Student: The target is a DUF6894 family protein from Methylobacterium: MPLYFFNVHDNGPAAWDDIGSNLTCREDIESHAMRLIIAARSRHKTHGQIGVTTTVLVQYEDGGIALTAIDRPGRDVLFVWSADRQ

The starting binder is a nanobody: QVQLQESGGGLVQAGGSLRLSCTVSGRISSDDAMGWFRQAAGKGREFVAAMNWGDGDTYHTDSVKGRFTISKDSAKNTMYLQMNSLKPEDTAVYYCAHLKYYRSGNRFRLRTNWGQGTQVTVSS

Co-folded model of the target and the binder:
């Protein structure tokens, strides 16, 4: 199973994933990124933060980008897949 | 750590309605999120709907907007998914999830607690 790292970028310092997740399909990878976005939205709301864009960069162990998930206020989450490896 | 139990799944004809319940044991803080995800046979688990537990703000995936409504009853520590105008493509195992994200310096931790799932089958 490929190992993916889910690095979160919002209005604070980047939050780096140092554990990784073994996932095999695009739906599970998107679901994991979506869970991070939902949790980040909840924290932003309870801390009175408005207009925060959250980006989840899903990267392979070598740092190559597999998926970019972008959450902007008032918009649906945008998923941008990079080309498959192999 | 919370524990979650779904109920309310079943077999229903297209156009019908179901209400799923997720009863939560344990404490849910106001900055946590709760959500519904679903997994069709042979597919991954996809997002359906979620809510901020504190203020009750909700989000729904496009394919269910106007048909599904997420809600809660804080006194019963229960989250609901009202599913109307059901379609065969809504057939899946539905999971409730408790979502907690937190930082420790430059590191993050996501804890997702899942229920066992409840089967929803929509026949034509």
């Amino acid at each position: 199973m490929p190992l993916y790292f889910f690095n979160v970028h919002d209005n604070g310092p980047a939050a780096w994933d140092d554990i990784g997740s073994n996932l095999t399909c695009r739906e599970d990878i998107e679901s994991h990124a979506m869970r991070l976005i939902i949790a980040a939205r909840s924290r932003h709301k309870t801390h009175g933060q408005i207009g925060v864009t959250t980006t989840v960069l899903v990267q392979y162990e070598d740092g190559g980008i597999a998926l970019t998930a972008i959450d902007r206020p008032g918009r649906d989450v945008l998923f941008v897949w990079s080309a498959d490896r192999q | 750590q919370v524990q979650l139990q779904e109920s309310g799944g079943g077999l229903v004809q297209a156009g019908g309605s179901l209400r799923l319940s997720c009863t939560v044991s344990g404490r849910i803080s106001s900055d946590d999120a709760m959500g519904w995800f679903r997994q069709a046979a042979g597919k991954g688990r996809e997002f359906v709907a979620a809510m901020n537990w504190g203020d009750g703000d909700t989000y729904h995936t496009d394919s269910v907007k106007g048909r599904f409504t997420i809600s809660k009853d804080s006194a019963k520590n229960t989250m609901y998914l009202q599913m109307n105008s059901l379609k065969p493509e809504d057939t899946a195992v539905y999971y409730c999830a408790h979502l907690k994200y937190y930082r420790s310096g430059n590191r993050f931790r996501l804890r997702t607690n899942w229920g066992q799932g409840t089967q929803v089958t929509v026949s034509s």

How does it sit?

Tutor: The structures are computed, and every binding outcome is a prediction from a modeled interface, not a measurement. Numbering is sequential along each chain, with no antibody scheme.

The nanobody lies against a target helix. Its framework residues F37, F47 and W114, with L99 of CDR3, cover target M34, R35 and I38, while CDR1 and CDR2 meet the helix around S42 and K45. CDR3 also follows the target loop from P13 to I19, placing binder F108 between that loop and target L36.

Student: Trial 1 is D to S at position 32. Is my colleague right that it binds more poorly than the start?

Tutor: No, it is predicted to bind much more strongly, and becomes the current lead. Either CDR1 residue makes a backbone hydrogen bond to target S42, so the contacts do not explain the gain. Shedding a charge at the interface may help.

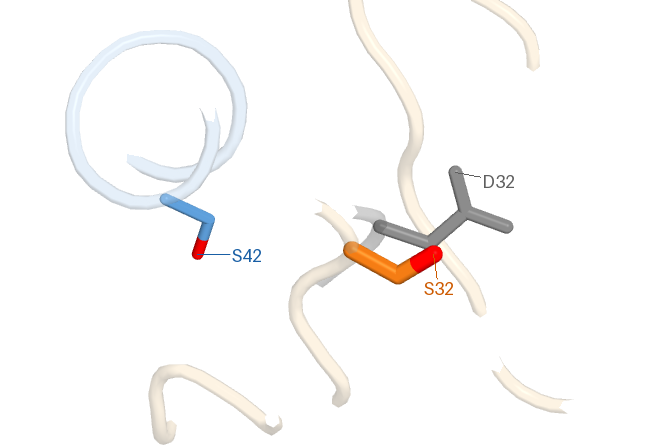
D to S at position 32 beside target S42, with the old side chain gray, the new one orange and the target blue. Dashes in these pictures mark polar contacts in a single prediction; the description keeps to bonds found in a majority of the models.

Student: Trial 2 combines N to Q at position 52, R to W at 103, F to L at 108 and L to N at 110. What happens to the interaction?

Tutor: It loosens greatly in the model. Binder Q52 adds hydrogen bonds to the helix backbone, but CDR3 gives up much. Its W103 lacks arginine's salt bridge to target D10, L108 keeps only target V8 and A15 from a broad aromatic contact, and N110 leaves target R35 and L36. Lost hydrophobic packing is a plausible cause, though no replacement is isolated.

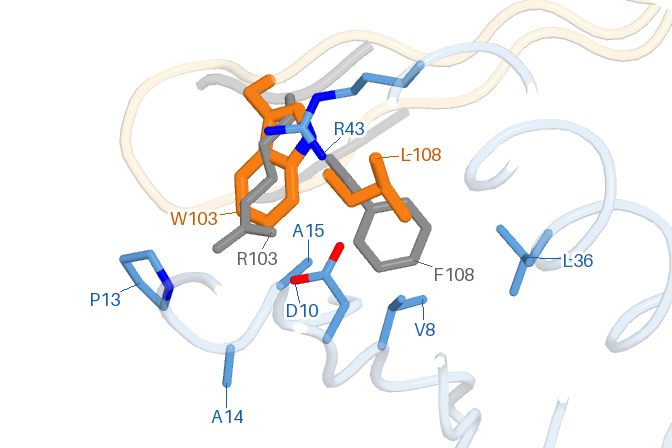
F to L at position 108 and R to W at 103, with target V8, D10, A15, L36 and R43.

Student: Trial 3 is N to Y at position 106. True or false: it binds less tightly than the current lead.

Tutor: True, as predicted. This CDR3 position keeps its backbone hydrogen bond with target W16, while its packing moves from W16 to target P13. That exchange does not clearly account for the decline.

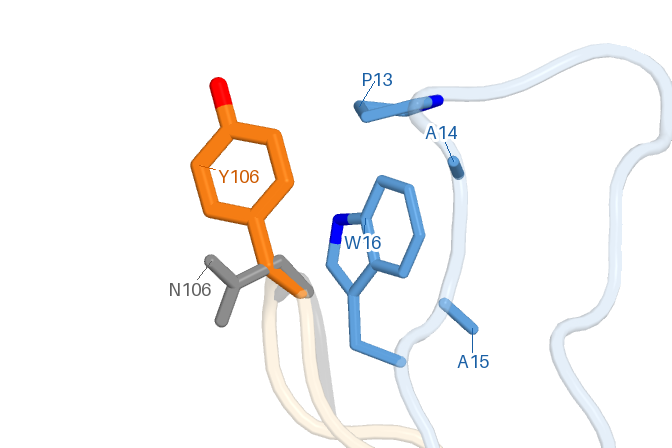
N to Y at position 106, along target P13 to W16.

Student: Is binding diminished in trial 4, L to D at position 110?

Tutor: Yes, predicted binding falls sharply. The leucine in CDR3 rests against target R35 and L36. Aspartate trades that for a salt bridge with R35, and binder A33 and N52 lose helix contacts too. A charge pair apparently cannot make up for nonpolar coverage here.

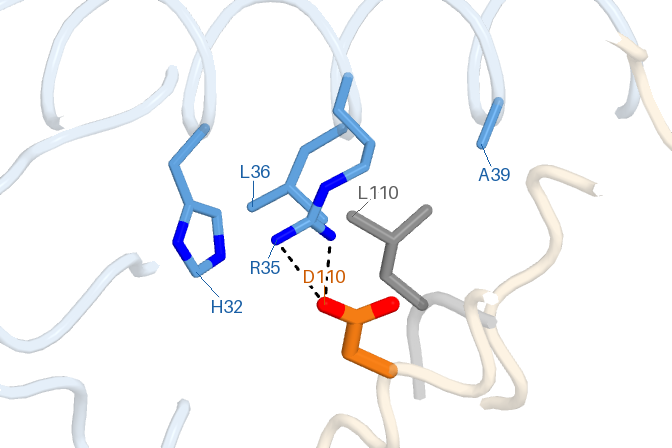
L to D at position 110, with target H32, R35, L36 and A39.

Student: Trial 5 is D to Y at position 57. My colleague expects poorer binding. Do you agree?

Tutor: Yes, the prediction sides with your colleague. In CDR2, tyrosine lies against target R41 and hydrogen bonds to the backbone of target G74, but aspartate's salt bridge with target K45 is gone. That pairing seems worth more than the new contacts.

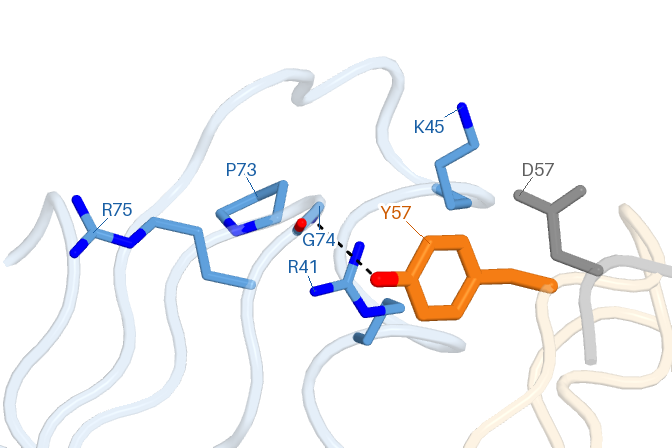
D to Y at position 57, with target R41, K45 and G74.

Student: What does trial 6, L to W at position 99, do to the interaction?

Tutor: It tightens the modeled interaction, giving a new current lead. Tryptophan preserves leucine's packing against target R35 and I38, and adds a hydrogen bond to the R35 backbone, which its ring NH can donate. The framework gains contacts with target S31 while CDR1 loses some of its own. A large ring with a polar edge appears to suit this helix face.

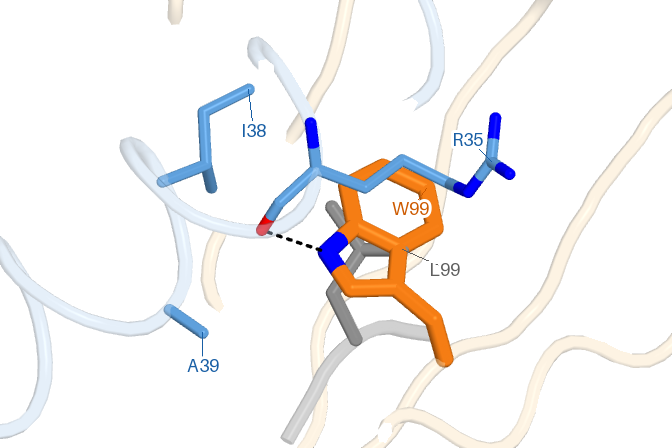
L to W at position 99, with target R35, I38 and A39.

Student: Trial 7 makes Y to M at position 59, R to K at 107, F to Y at 108 and L to Q at 110. True or false: it binds less tightly.

Tutor: True, far less tightly in the model, and the nanobody shifts on the target. Binder M59 reaches more of the target and K107 retains the salt bridge to target D18. However, binder Y108 no longer packs against target V8, A15 or W16, and binder Q110 loses target H32. A polar residue at 110 may again be costly, but these effects cannot be separated.

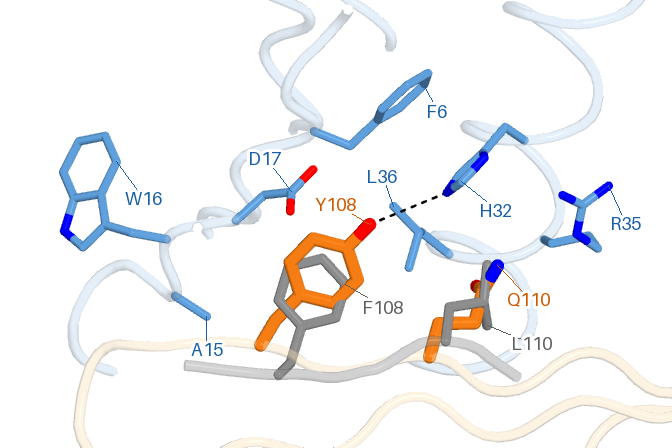
F to Y at position 108 and L to Q at 110, with target F6, W16, D17, H32 and L36.

Student: Trial 8 repeats N to Y at position 106, now alongside binder W99. Is binding diminished?

Tutor: No, predicted binding is about the same, and the current lead stays. The backbone bond with target W16 persists while packing against it disappears. Since this replacement hurt earlier, its effect seems to depend on the surrounding design.

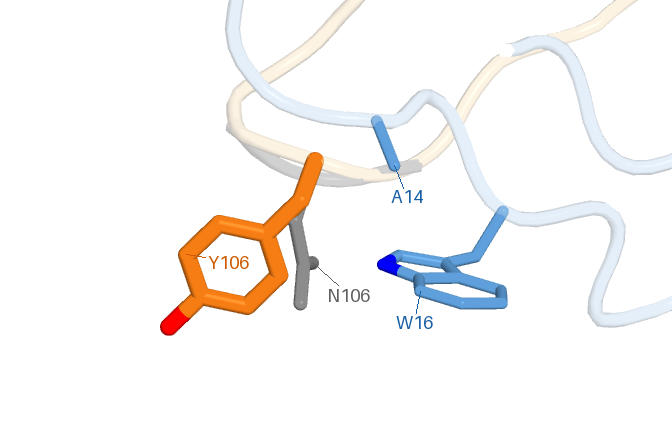
N to Y at position 106, with target A14 and W16.

Student: Trial 9 joins A to I at position 33, Y to E at 102, N to Y at 106 and F to Y at 108. Is binding poorer, as my colleague suspects?

Tutor: No, it is predicted to be stronger, and all four replacements enter the current lead. Binder I33 packs against target I38, which alanine only grazes. Binder Y108 keeps most of phenylalanine's packing and hydrogen bonds to the backbone of target F6. Binder Y106 meets target P13, while position 102 makes no lasting contact before or after. Fuller packing and a satisfied hydroxyl could both help, but no single replacement can take the credit.

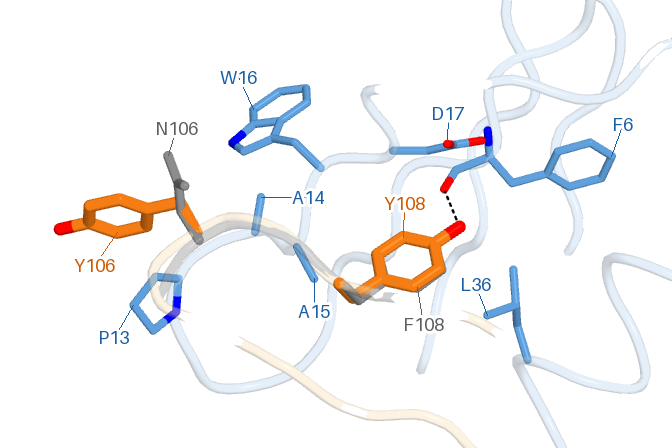
F to Y at position 108 and N to Y at 106, with target F6, P13, W16 and L36.

Student: Trial 10 has D to F at position 57, Y to L at 101, Y to F at 106 and L to P at 110. How does the interaction respond?

Tutor: It is predicted to loosen greatly. Binder F57 cannot form the salt bridge to target K45, L101 loses target L36 and R43, and F106 loses the backbone bond with target W16. Binder P110 leaves target H32 and L36 for D17. Proline may also distort CDR3, although any of these losses could contribute.

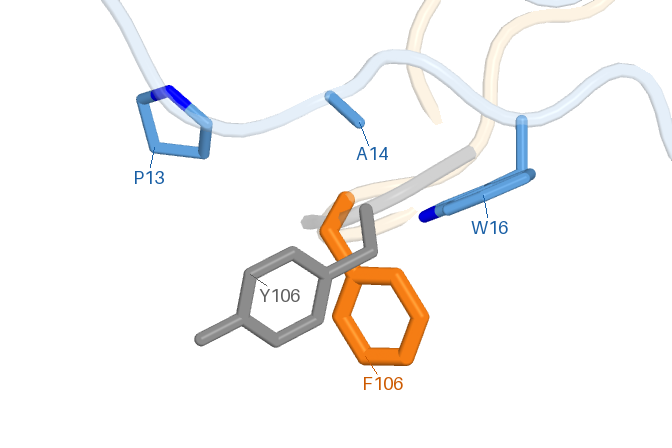
Y to F at position 106, with target P13, A14 and W16.

Student: True or false: trial 11, R to Y at position 107, binds less tightly than the current lead.

Tutor: False; computed binding is roughly equal, and the replacement is not kept. This CDR3 residue gives up its salt bridge with target D18 but still lies against it, and now against target W16 too. The added packing may offset the lost charge pair.

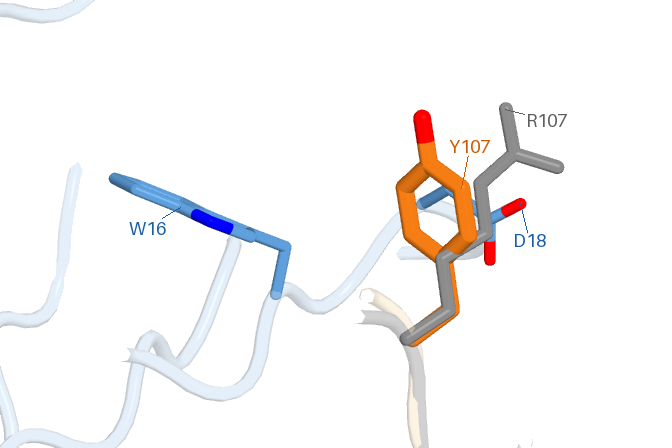
R to Y at position 107, with target W16 and D18.

Student: Is binding diminished by R to N at position 107, in trial 12?

Tutor: No, it is undiminished in the model, and arginine stays. Asparagine touches target D18 and hydrogen bonds to the backbone of target W16. With such different neutral residues tolerated, this salt bridge looks dispensable.

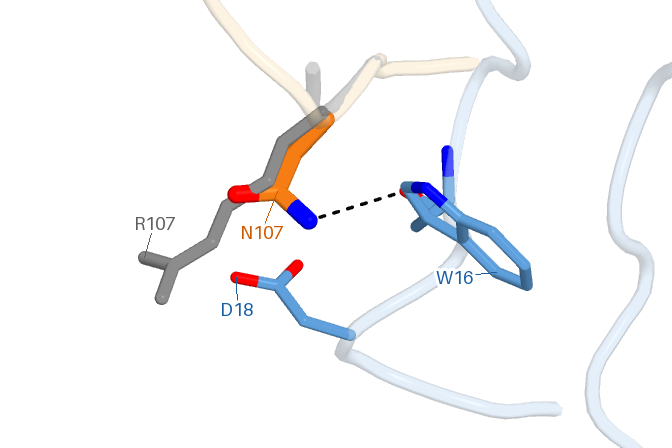
R to N at position 107, with target W16 and D18.

Student: My colleague thinks trial 13, Y to R at position 101, binds more poorly. Is that so?

Tutor: Yes, much more poorly by prediction. The CDR3 tyrosine spans target L36, A39 and R43. With arginine, the model settles on no reliable arrangement, so its contacts are unknown. A positive charge might suit a nonpolar patch beside target R43 badly, but that is conjecture.

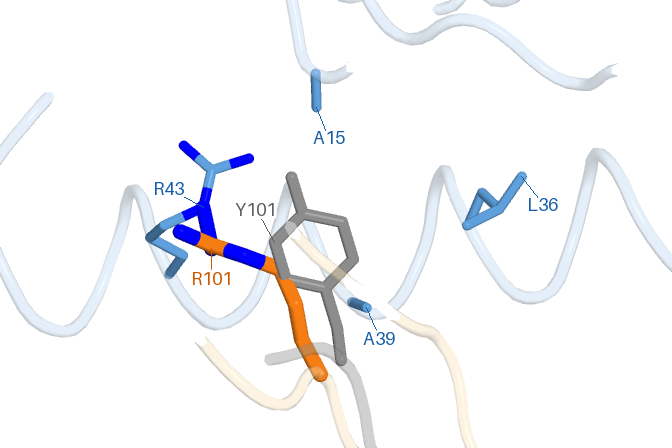
Y to R at position 101, with target A15, L36, A39 and R43.

Student: And what does P do there, in trial 14's Y to P at position 101?

Tutor: It loosens the predicted interaction. Proline reaches only target A39, and binder Y108 loses its hydrogen bond to target F6 and its packing against target W16. The ring at 101 may both cover the helix and help position the rest of CDR3.

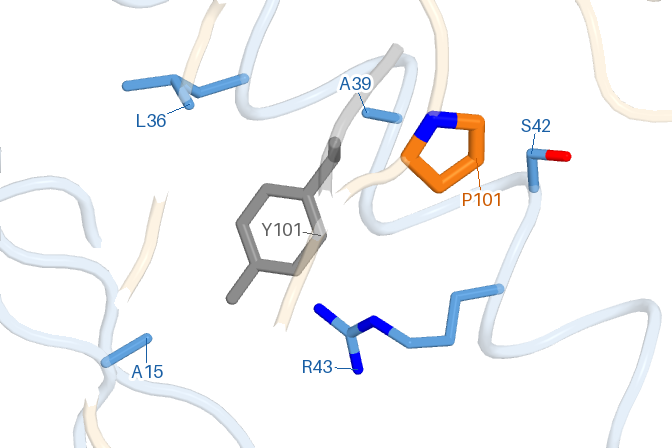
Y to P at position 101, with target L36, A39 and R43.

Student: Trial 15 is I to F at position 33. True or false: binding is less tight.

Tutor: False; it is predicted to be roughly equal, so isoleucine remains. Phenylalanine keeps target I38 and extends to A39 and S42, while binder K43 loses contact with target E27. Extra bulk seems tolerated here without being rewarded.

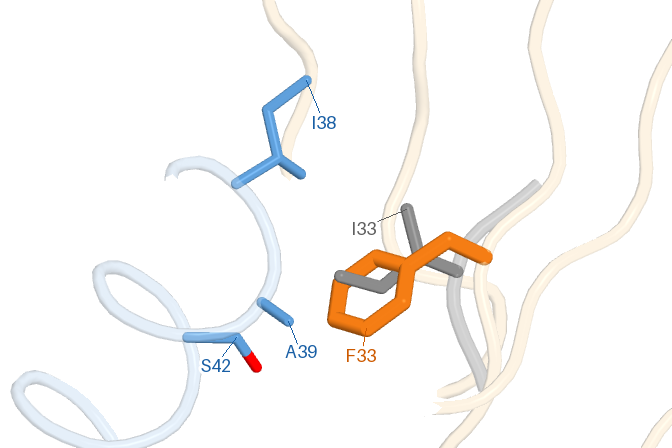
I to F at position 33, with target I38, A39 and S42.

Student: Does Y to F at position 59, trial 16, diminish binding?

Tutor: No, modeled binding holds, and the current lead is unchanged. Either CDR2 ring rests against target I38 and R41, suggesting that the hydroxyl contributes little.

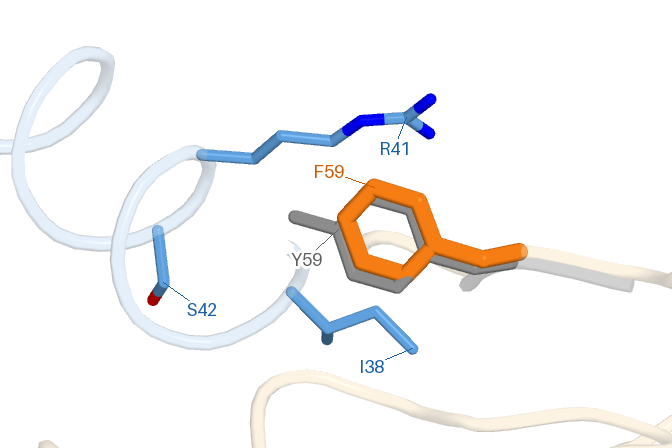
Y to F at position 59, with target I38, R41 and S42.

Student: Trial 17 brings W to L at position 99, Y to F at 101, R to Q at 103 and Y to N at 106. Is my colleague right to expect poorer binding?

Tutor: Yes, the predicted loss is large. Binder L99 loses target I38 and the bond to the R35 backbone. Binder Q103 merely brushes the loop where arginine hydrogen bonds to target P13 and A14. Binder F101 keeps tyrosine's contacts and N106 keeps the backbone bond with target W16, so positions 99 and 103 are likelier causes, though neither is isolated here.

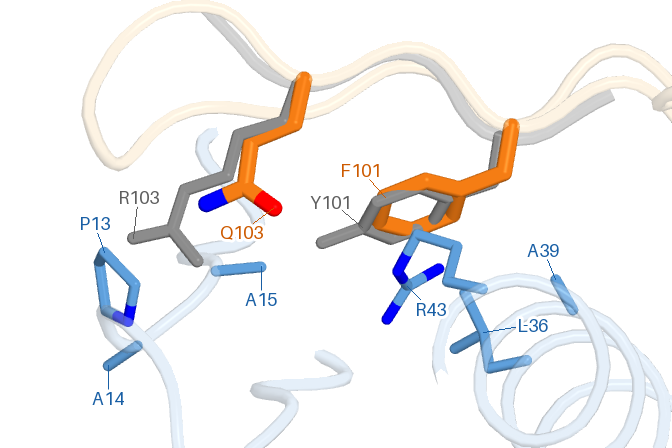
Y to F at position 101 and R to Q at 103, with target P13, A14, L36, A39 and R43.

Student: Say what trial 18, Y to W at position 108, does to the interaction.

Tutor: It loosens it greatly in the prediction. Tryptophan keeps the backbone bond with target W16 but packs only against target V8 and A15, losing D17, L36 and the hydrogen bond to F6. The larger ring probably fits this site poorly.

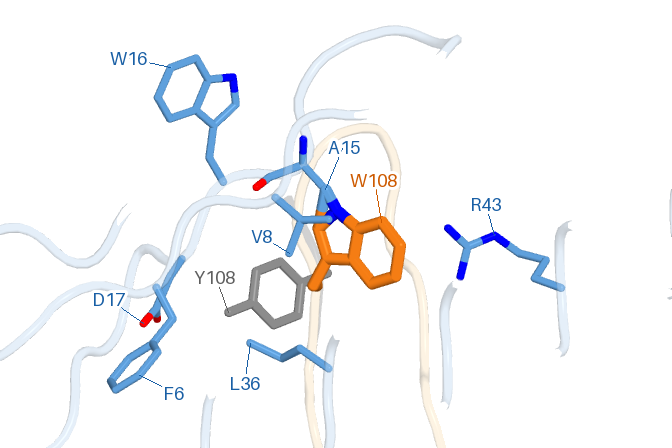
Y to W at position 108, with target F6, V8, A15, W16, D17 and L36.

Student: Is binding diminished in trial 19, D to E at position 55?

Tutor: No, it is predicted to be comparable, and aspartate stays. The CDR2 aspartate only skims target K45, and glutamate only skims target T46, so this position seems peripheral.

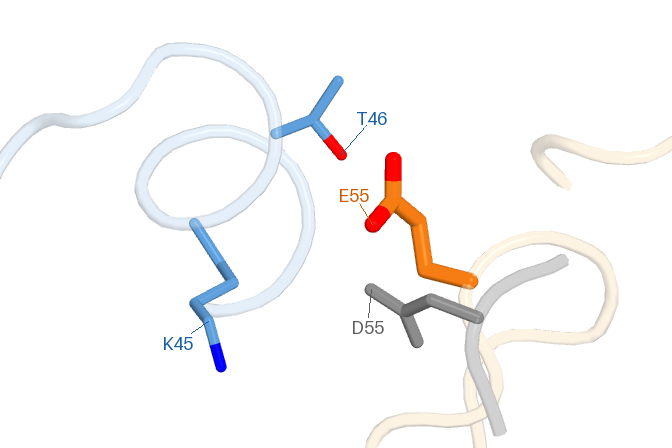
D to E at position 55, with target K45 and T46.

Student: Which design is best overall?

Tutor: The one from trial 9, predicted to bind far better than the start. It carries S32, I33, W99, E102, Y106 and Y108: QVQLQESGGGLVQAGGSLRLSCTVSGRISSDSIMGWFRQAAGKGREFVAAMNWGDGDTYHTDSVKGRFTISKDSAKNTMYLQMNSLKPEDTAVYYCAHWKYERSGYRYRLRTNWGQGTQVTVSS

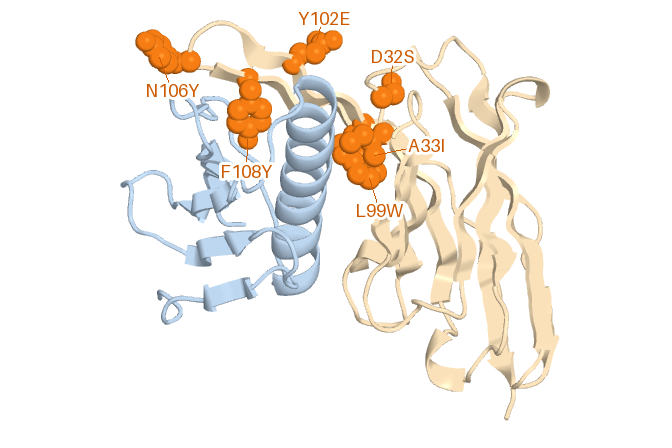
The final complex, with the target pale blue, the binder pale orange and side chains that differ from the start as orange spheres.

Student: What does this target want from a binder?

Tutor: The predictions favor a CDR3 that covers the helix and neighboring loop with well-fitted hydrophobic side chains. That means tryptophan at binder 99 against target R35 and I38, an aromatic ring at 101 across target L36, A39 and R43, tyrosine or phenylalanine at 108, and leucine at 110. They also favor serine over aspartate at binder 32, and aspartate at 57 facing target K45. Arginine at 103 may help hold the target loop, though it changes only alongside other replacements.

Binder positions 33, 55, 59 and 107 tolerate the single replacements tried, while 106 depends on context. The predictions disfavor arginine or proline at 101, tryptophan at 108, and aspartate, perhaps any polar residue, at 110.